# Shaping a Minibinder for Neisseria Cytochrome c

A phenylalanine on one helix of Neisseria cytochrome c anchors a greasy patch bordered by amides and charged side chains. A 71-residue minibinder was modelled against this site. All structures and outcomes here are computed predictions, not measurements, and only experiments could confirm them.

Target sequence: MNTKATLTAVLLLAASATFAAPAENDKQQGIEAFCNAAANMAYDSMLSGLKGEKRPAIQKKLEAKYLKPFADDKNLSGIMGEQIKYALKKTEVILKEAKQAGLKVKPAEYEELAMEAGRAEMEVCMKNMAE

Starting binder: MLSVAERMSEILEKFLKEKDGMSSKEIKEKAKKVVDELLKIKNENDDDDDDDDDVIIYAAFNILFKLIMFA

Structure prediction before any mutation:
């Protein structure tokens, strides 16, 4: 899944919301695009962490990818900043727990674990958006 | 003394009850103010590392994002 294409879809929906298109369909597409971006963020964070990257370096990458498109809106950029912090914290906690349990993750397993982090985040985001 | 998450949850719950009587424009405007308030609380309590609180806080911002974008 292409992260830039996902963020572009979210931005396009926000920019074009003033037309007489079916609002319910546009809303659902926007929610799905946002949660897909959140899932990609969780994936990116976990994969980077598994590869040994440190939190400040991961944070810079996530900000460039996920925060910059919202830079003109302080409320949305503030929310995206909190989303980034959440992804980084989940990565740290999971990796700390694996180390404490004596689990060594092999490089061949990195992709699957990062995919699991993304899928879990998609589920959480979609559930929160339905409330 | 209320935790950070409890304070943020109270603010959000009050807003969610109040929004039933608001127009879409009023909901969006108030949601932005609620975001500002929650971010201030979060920034004042930066060193909270409770994972259960993180889940609640994350959900609050998801809901507010939805209301700002799609109310």

The binder's second helix ran along target Asn75 to Glu82, an acidic loop reached target Lys89, and the third helix covered the patch around target Phe34. Each candidate was built from, and compared with, the working design, the best so far. All replacements were in the binder.

## The edges of the site

K32T/V55F was expected to reduce affinity. Thr32 kept lysine's backbone hydrogen bond to target Asn75. On the third helix, Val55 had only grazed target Tyr86, whereas Phe55 rested against target Val124, and binder Phe65 lost touch with target Met129. These contacts offered no clear explanation.

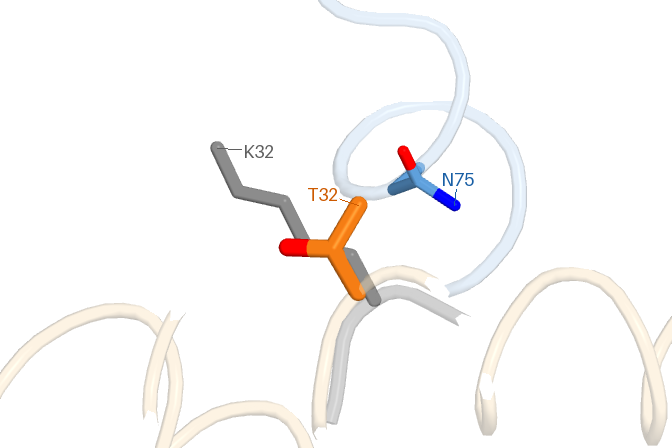
K32T beside target Asn75, with the old side chain gray, the new one orange and target residues blue. Throughout, dashed lines are the polar contacts of just the one model drawn; the text goes by what most predictions agree on, which may be fewer bonds.

For A59L/F70M, a sharp reduction in affinity was predicted, and no reliable binding arrangement emerged. Binder Ala59 had fitted against target Asn128, and binder Phe70 against target Lys27, Gly30 and Ile31. Leucine may have been too bulky, or flexible methionine a poor substitute for a flat ring.

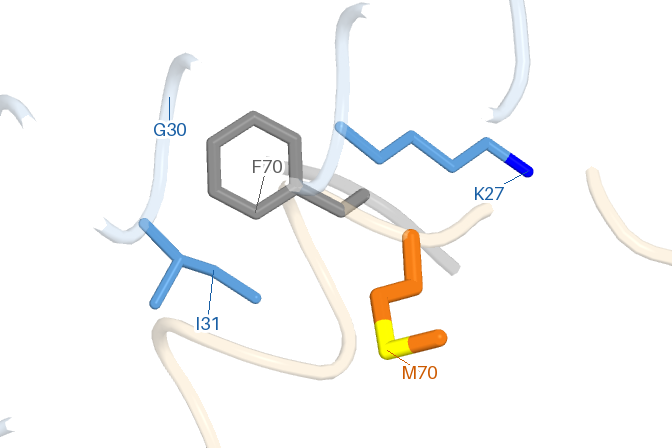
Binder F70M near target Lys27, Gly30 and Ile31.

## The central patch and its charged border

K42Y/F65Y lowered the expected affinity. Tyr42, on the second helix, lay against target Glu82 and Lys85 but gave up lysine's salt bridge to Glu82. Tyr65 retained phenylalanine's contacts with target Phe34, Leu76, Ile79 and Met129, though bringing a hydroxyl among such oily neighbors may have been costly.

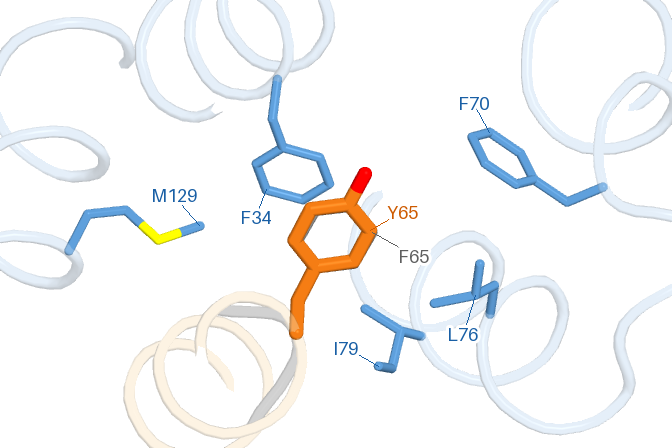
Binder F65Y among target Phe34, Phe70, Leu76, Ile79 and Met129.

Affinity was also expected to fall with K42A/N62Y. Ala42 could not form the bridge to target Glu82. Mid-way along the third helix, Tyr62 reached target Phe34, Ala38, Val124 and Cys125, and exchanged asparagine's hydrogen bond to target Asn128 for one to Glu121. Broader contact did not make the pair an improvement.

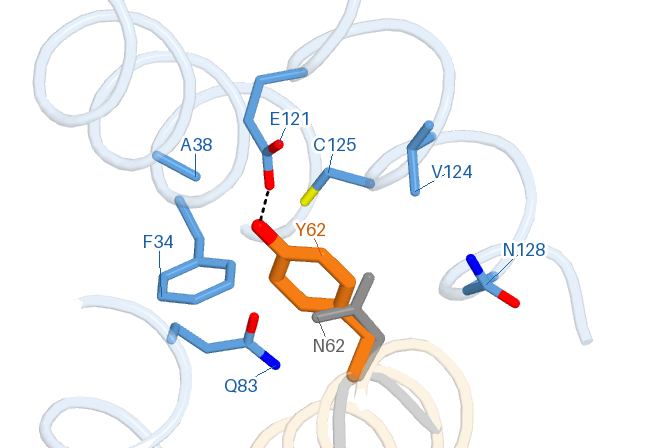
N62Y with target Phe34, Ala38, Gln83, Glu121, Cys125 and Asn128.

L39T/N62V was expected to reduce affinity severely, and the complex could not be modelled convincingly. Threonine shortened the leucine that had covered target Gly78 and Glu82, while valine removed the amide bonded to target Asn128. Both new residues branch near the backbone, which tends to disfavor helices.

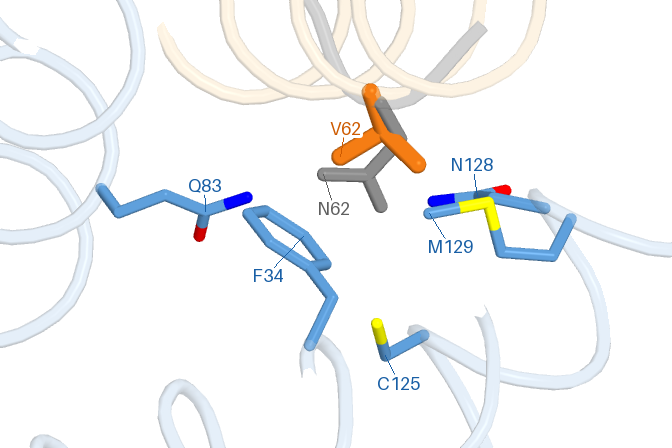
N62V near target Phe34, Gln83, Cys125 and Asn128.

## Around target Ile79

A steep drop in predicted affinity followed F61Y/L64E, leaving the binder's placement uncertain. Binder Phe61 had leaned on target Ile79 and Glu82, and Leu64 had just brushed Ile79. Adding a hydroxyl and a negative charge near that hydrophobic residue plausibly made burial unfavorable.

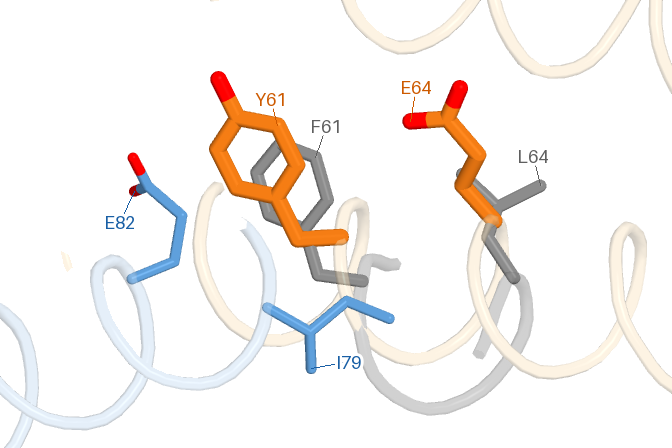
F61Y/L64E beside target Ile79 and Glu82.

With V35E/F70Q, expected affinity was greatly reduced and no dependable complex was found. Binder Val35 had touched target Asn75 and Ile79, while binder Phe70 had covered target Gly30 and Ile31. Both replacements put polar groups where nonpolar ones had served, so either could have been responsible.

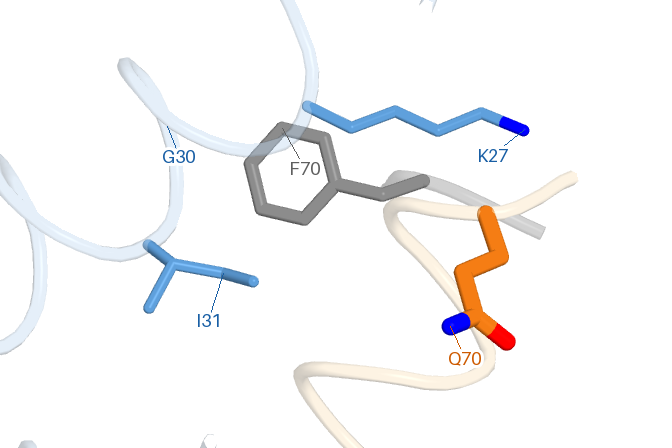
Binder F70Q near target Lys27, Gly30 and Ile31.

## The acidic loop and its neighbors

K42F/D51H was expected to weaken binding considerably, and it yielded no trustworthy docking. It removed the charges behind the salt bridges from binder Lys42 to target Glu82 and from loop residue Asp51 to target Lys89. Their combined loss may have left this border poorly secured.

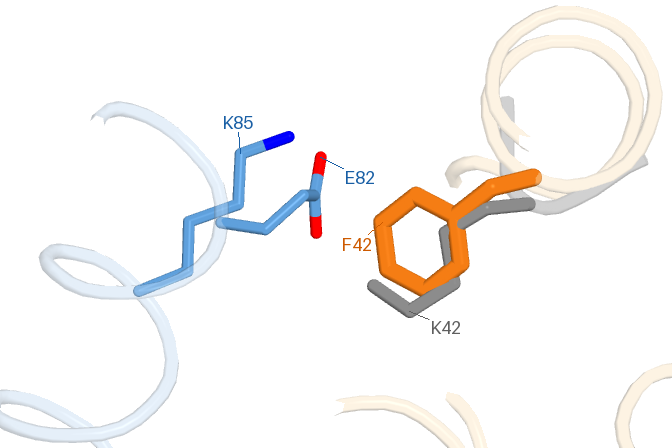
K42F near target Glu82 and Lys85.

The prediction for D49K/F65S was a large reduction in affinity. The binder shifted, and Lys49 made no lasting contact where aspartate had formed a backbone hydrogen bond with target Lys89. Ser65 kept only target Ile79 from phenylalanine's hydrophobic partners, probably leaving the patch underfilled.

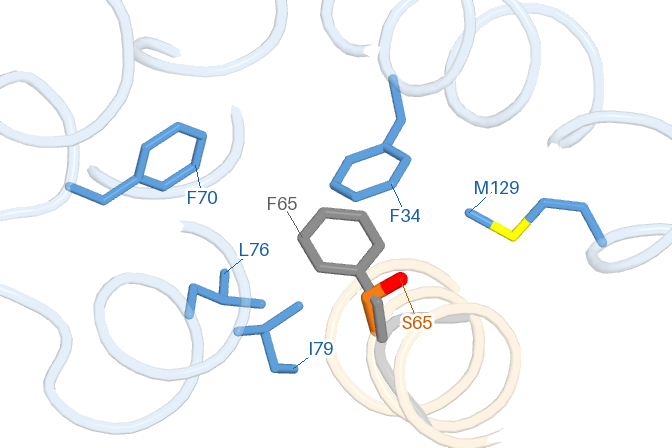
Binder F65S among target Phe34, Phe70, Leu76, Ile79 and Met129.

## Target Asp73 and Asn75

K28R/K32R was expected to enhance affinity, and it became the working design. Position 28, on the second helix, made no persistent target contact before or after. Arg32 kept the backbone bond to target Asn75, added another hydrogen bond to it, and formed a salt bridge with target Asp73. Arginine's broad guanidinium group suits such polar clusters and likely helped, although it was not tested alone.

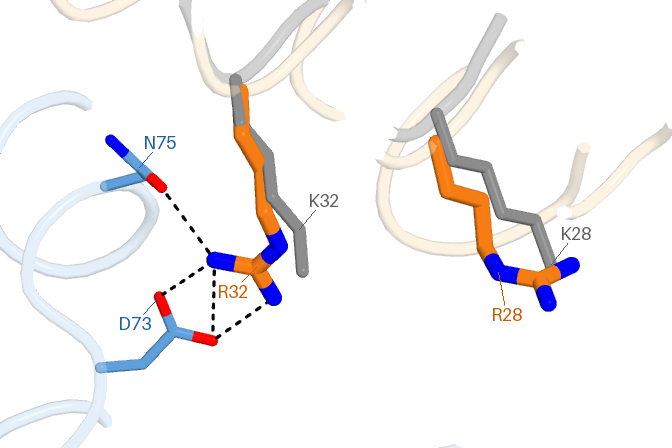
K28R/K32R with target Asp73 and Asn75.

R32N/F65K cut the expected affinity drastically, and the binder adopted a different orientation. Asn32 lost arginine's hold on target Asp73 and Asn75. Lys65 left the hydrophobic patch and bonded to the backbone of target Asn128, consistent with the cost of burying a charge.

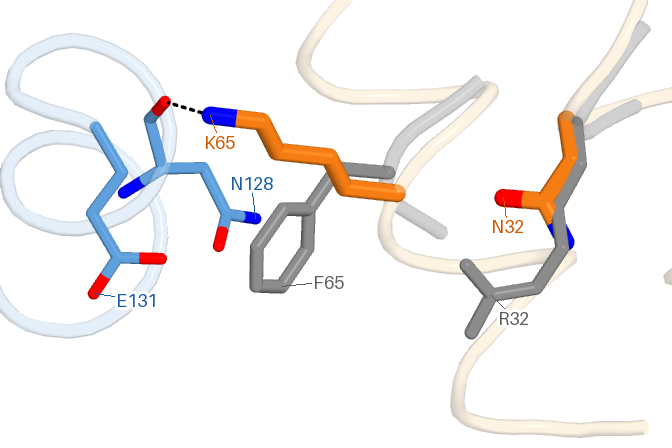
R32N/F65K with target Asn128 and Glu131, the old binder overlaid on the new pose.

## Between target Gln83 and Asn128

Much weaker binding was predicted for R32K/N62A, which gave no credible complex. In the working design, Asn62 hydrogen-bonded to both target Gln83 and Asn128, something alanine's side chain cannot do. Since the starting binder had docked with Lys32, losing the amide was the likelier cause.

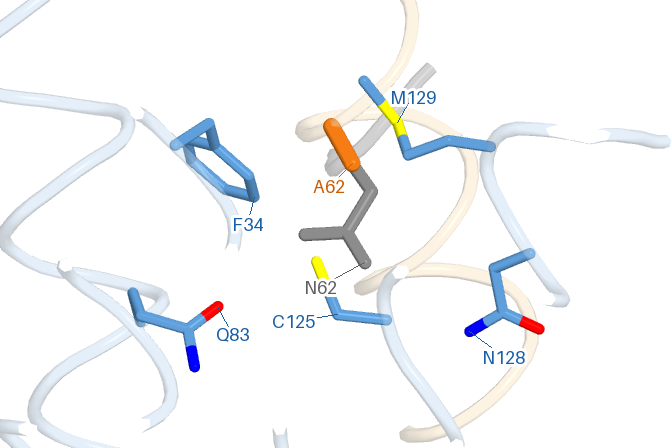
N62A, from R32K/N62A, near target Phe34, Gln83, Cys125 and Asn128.

N62A/I68L was likewise expected to reduce affinity greatly, again without a well-defined complex. Binder Ile68 had contacted target Leu76, and leucine was a conservative substitute. Suspicion therefore fell again on Ala62, though neither candidate isolated it.

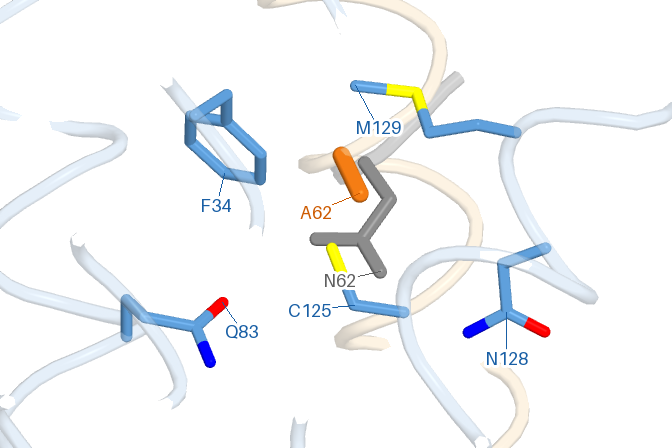
N62A, from N62A/I68L, near target Phe34, Gln83, Cys125 and Asn128.

V55A/N62Q was expected to enhance affinity and was carried forward alongside the arginines. Ala55, like valine, scarcely met target Tyr86, and binder Tyr58 lost contact with target Val124. Gln62 preserved the hydrogen bonds to target Gln83 and Asn128 while extending to Phe34 and Cys125. The same amide on a longer stem probably filled the space better, though Ala55 may also have contributed.

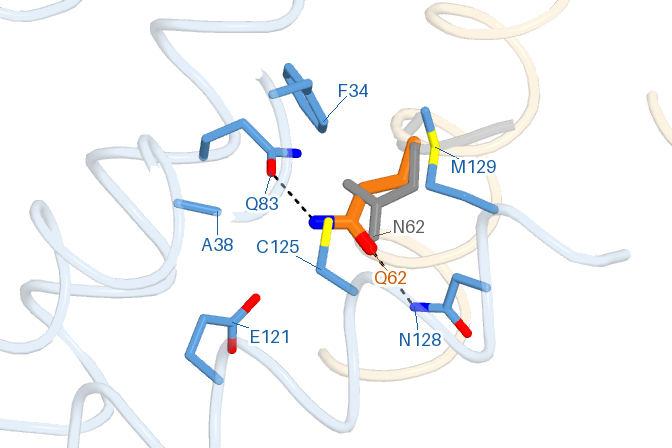
N62Q with target Phe34, Gln83, Cys125 and Asn128.

## Along target Glu82

K42R/D51E left the expected affinity essentially unchanged, so the working design stood. Arg42 reproduced lysine's salt bridge to target Glu82 and its proximity to the like-charged Lys85. Glu51 traded aspartate's bridge with target Lys89 for contact with target Val93, suggesting that this bridge was not essential.

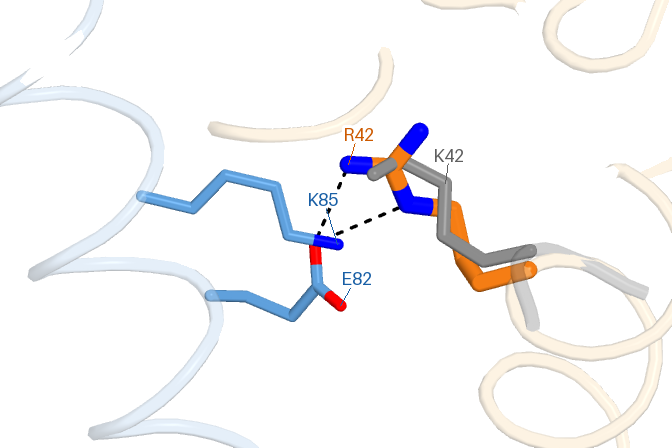
K42R beside target Glu82 and Lys85.

V35A/F61L made little difference to predicted affinity and was not adopted. Ala35 largely withdrew from target Asn75 and Ile79, while Leu61 kept phenylalanine's contacts with target Ile79 and Glu82. Binder Leu39 moved its contact from Glu82 to Ile79, perhaps compensating for the smaller side chains.

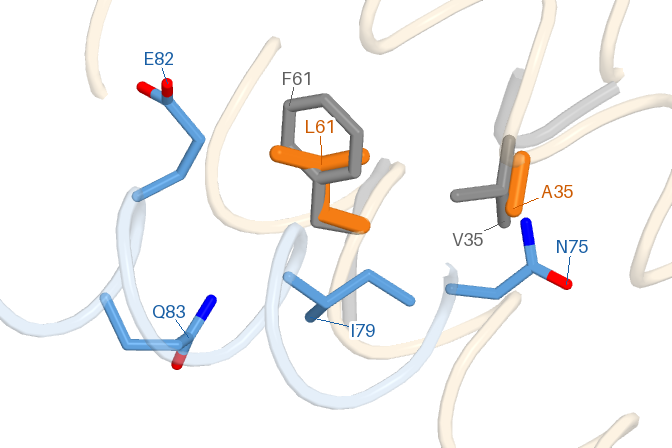
V35A/F61L with target Asn75, Ile79, Glu82 and Gln83.

## The complete interface

The best design carried K28R/K32R/V55A/N62Q. Its interface was modelled with confidence, and it was expected to bind far more strongly than the starting binder.

Final binder: MLSVAERMSEILEKFLKEKDGMSSKEIREKARKVVDELLKIKNENDDDDDDDDDAIIYAAFQILFKLIMFA

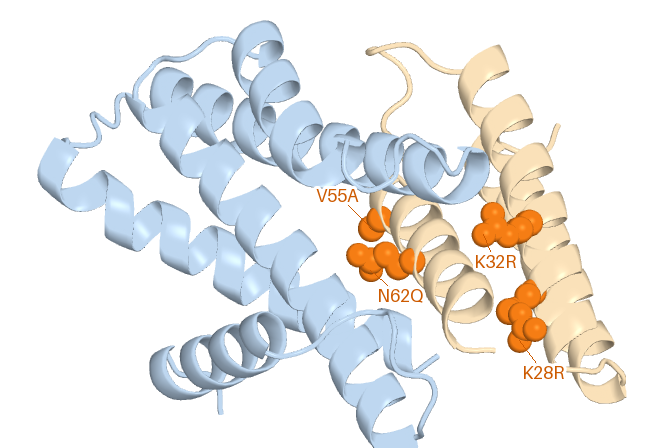
The final complex, with the target pale blue, the binder pale orange and side chains differing from the start as orange spheres.

Because replacements came in pairs, the preferences at single positions remained inferences. The predictions favored a nonpolar center, with binder Phe65 against target Phe34, Leu76 and Ile79, binder Phe70 over target Gly30 and Ile31, and hydrophobic side chains at binder positions 35, 39 and 61. Somewhat smaller residues at 35 and 61 were tolerated.

Around that center, they favored arginine at binder position 32 for target Asp73 and Asn75, glutamine at 62 for target Gln83 and Asn128, and a positive charge at 42 for target Glu82. Binder Asp36 and Tyr58, never varied, supplied further polar links to target Lys74 and Glu121, respectively.

The modelled outcomes argued against putting polar or charged groups into the hydrophobic center, removing the amide at binder position 62 or the charge at 42, and adding bulk at 55 or 59.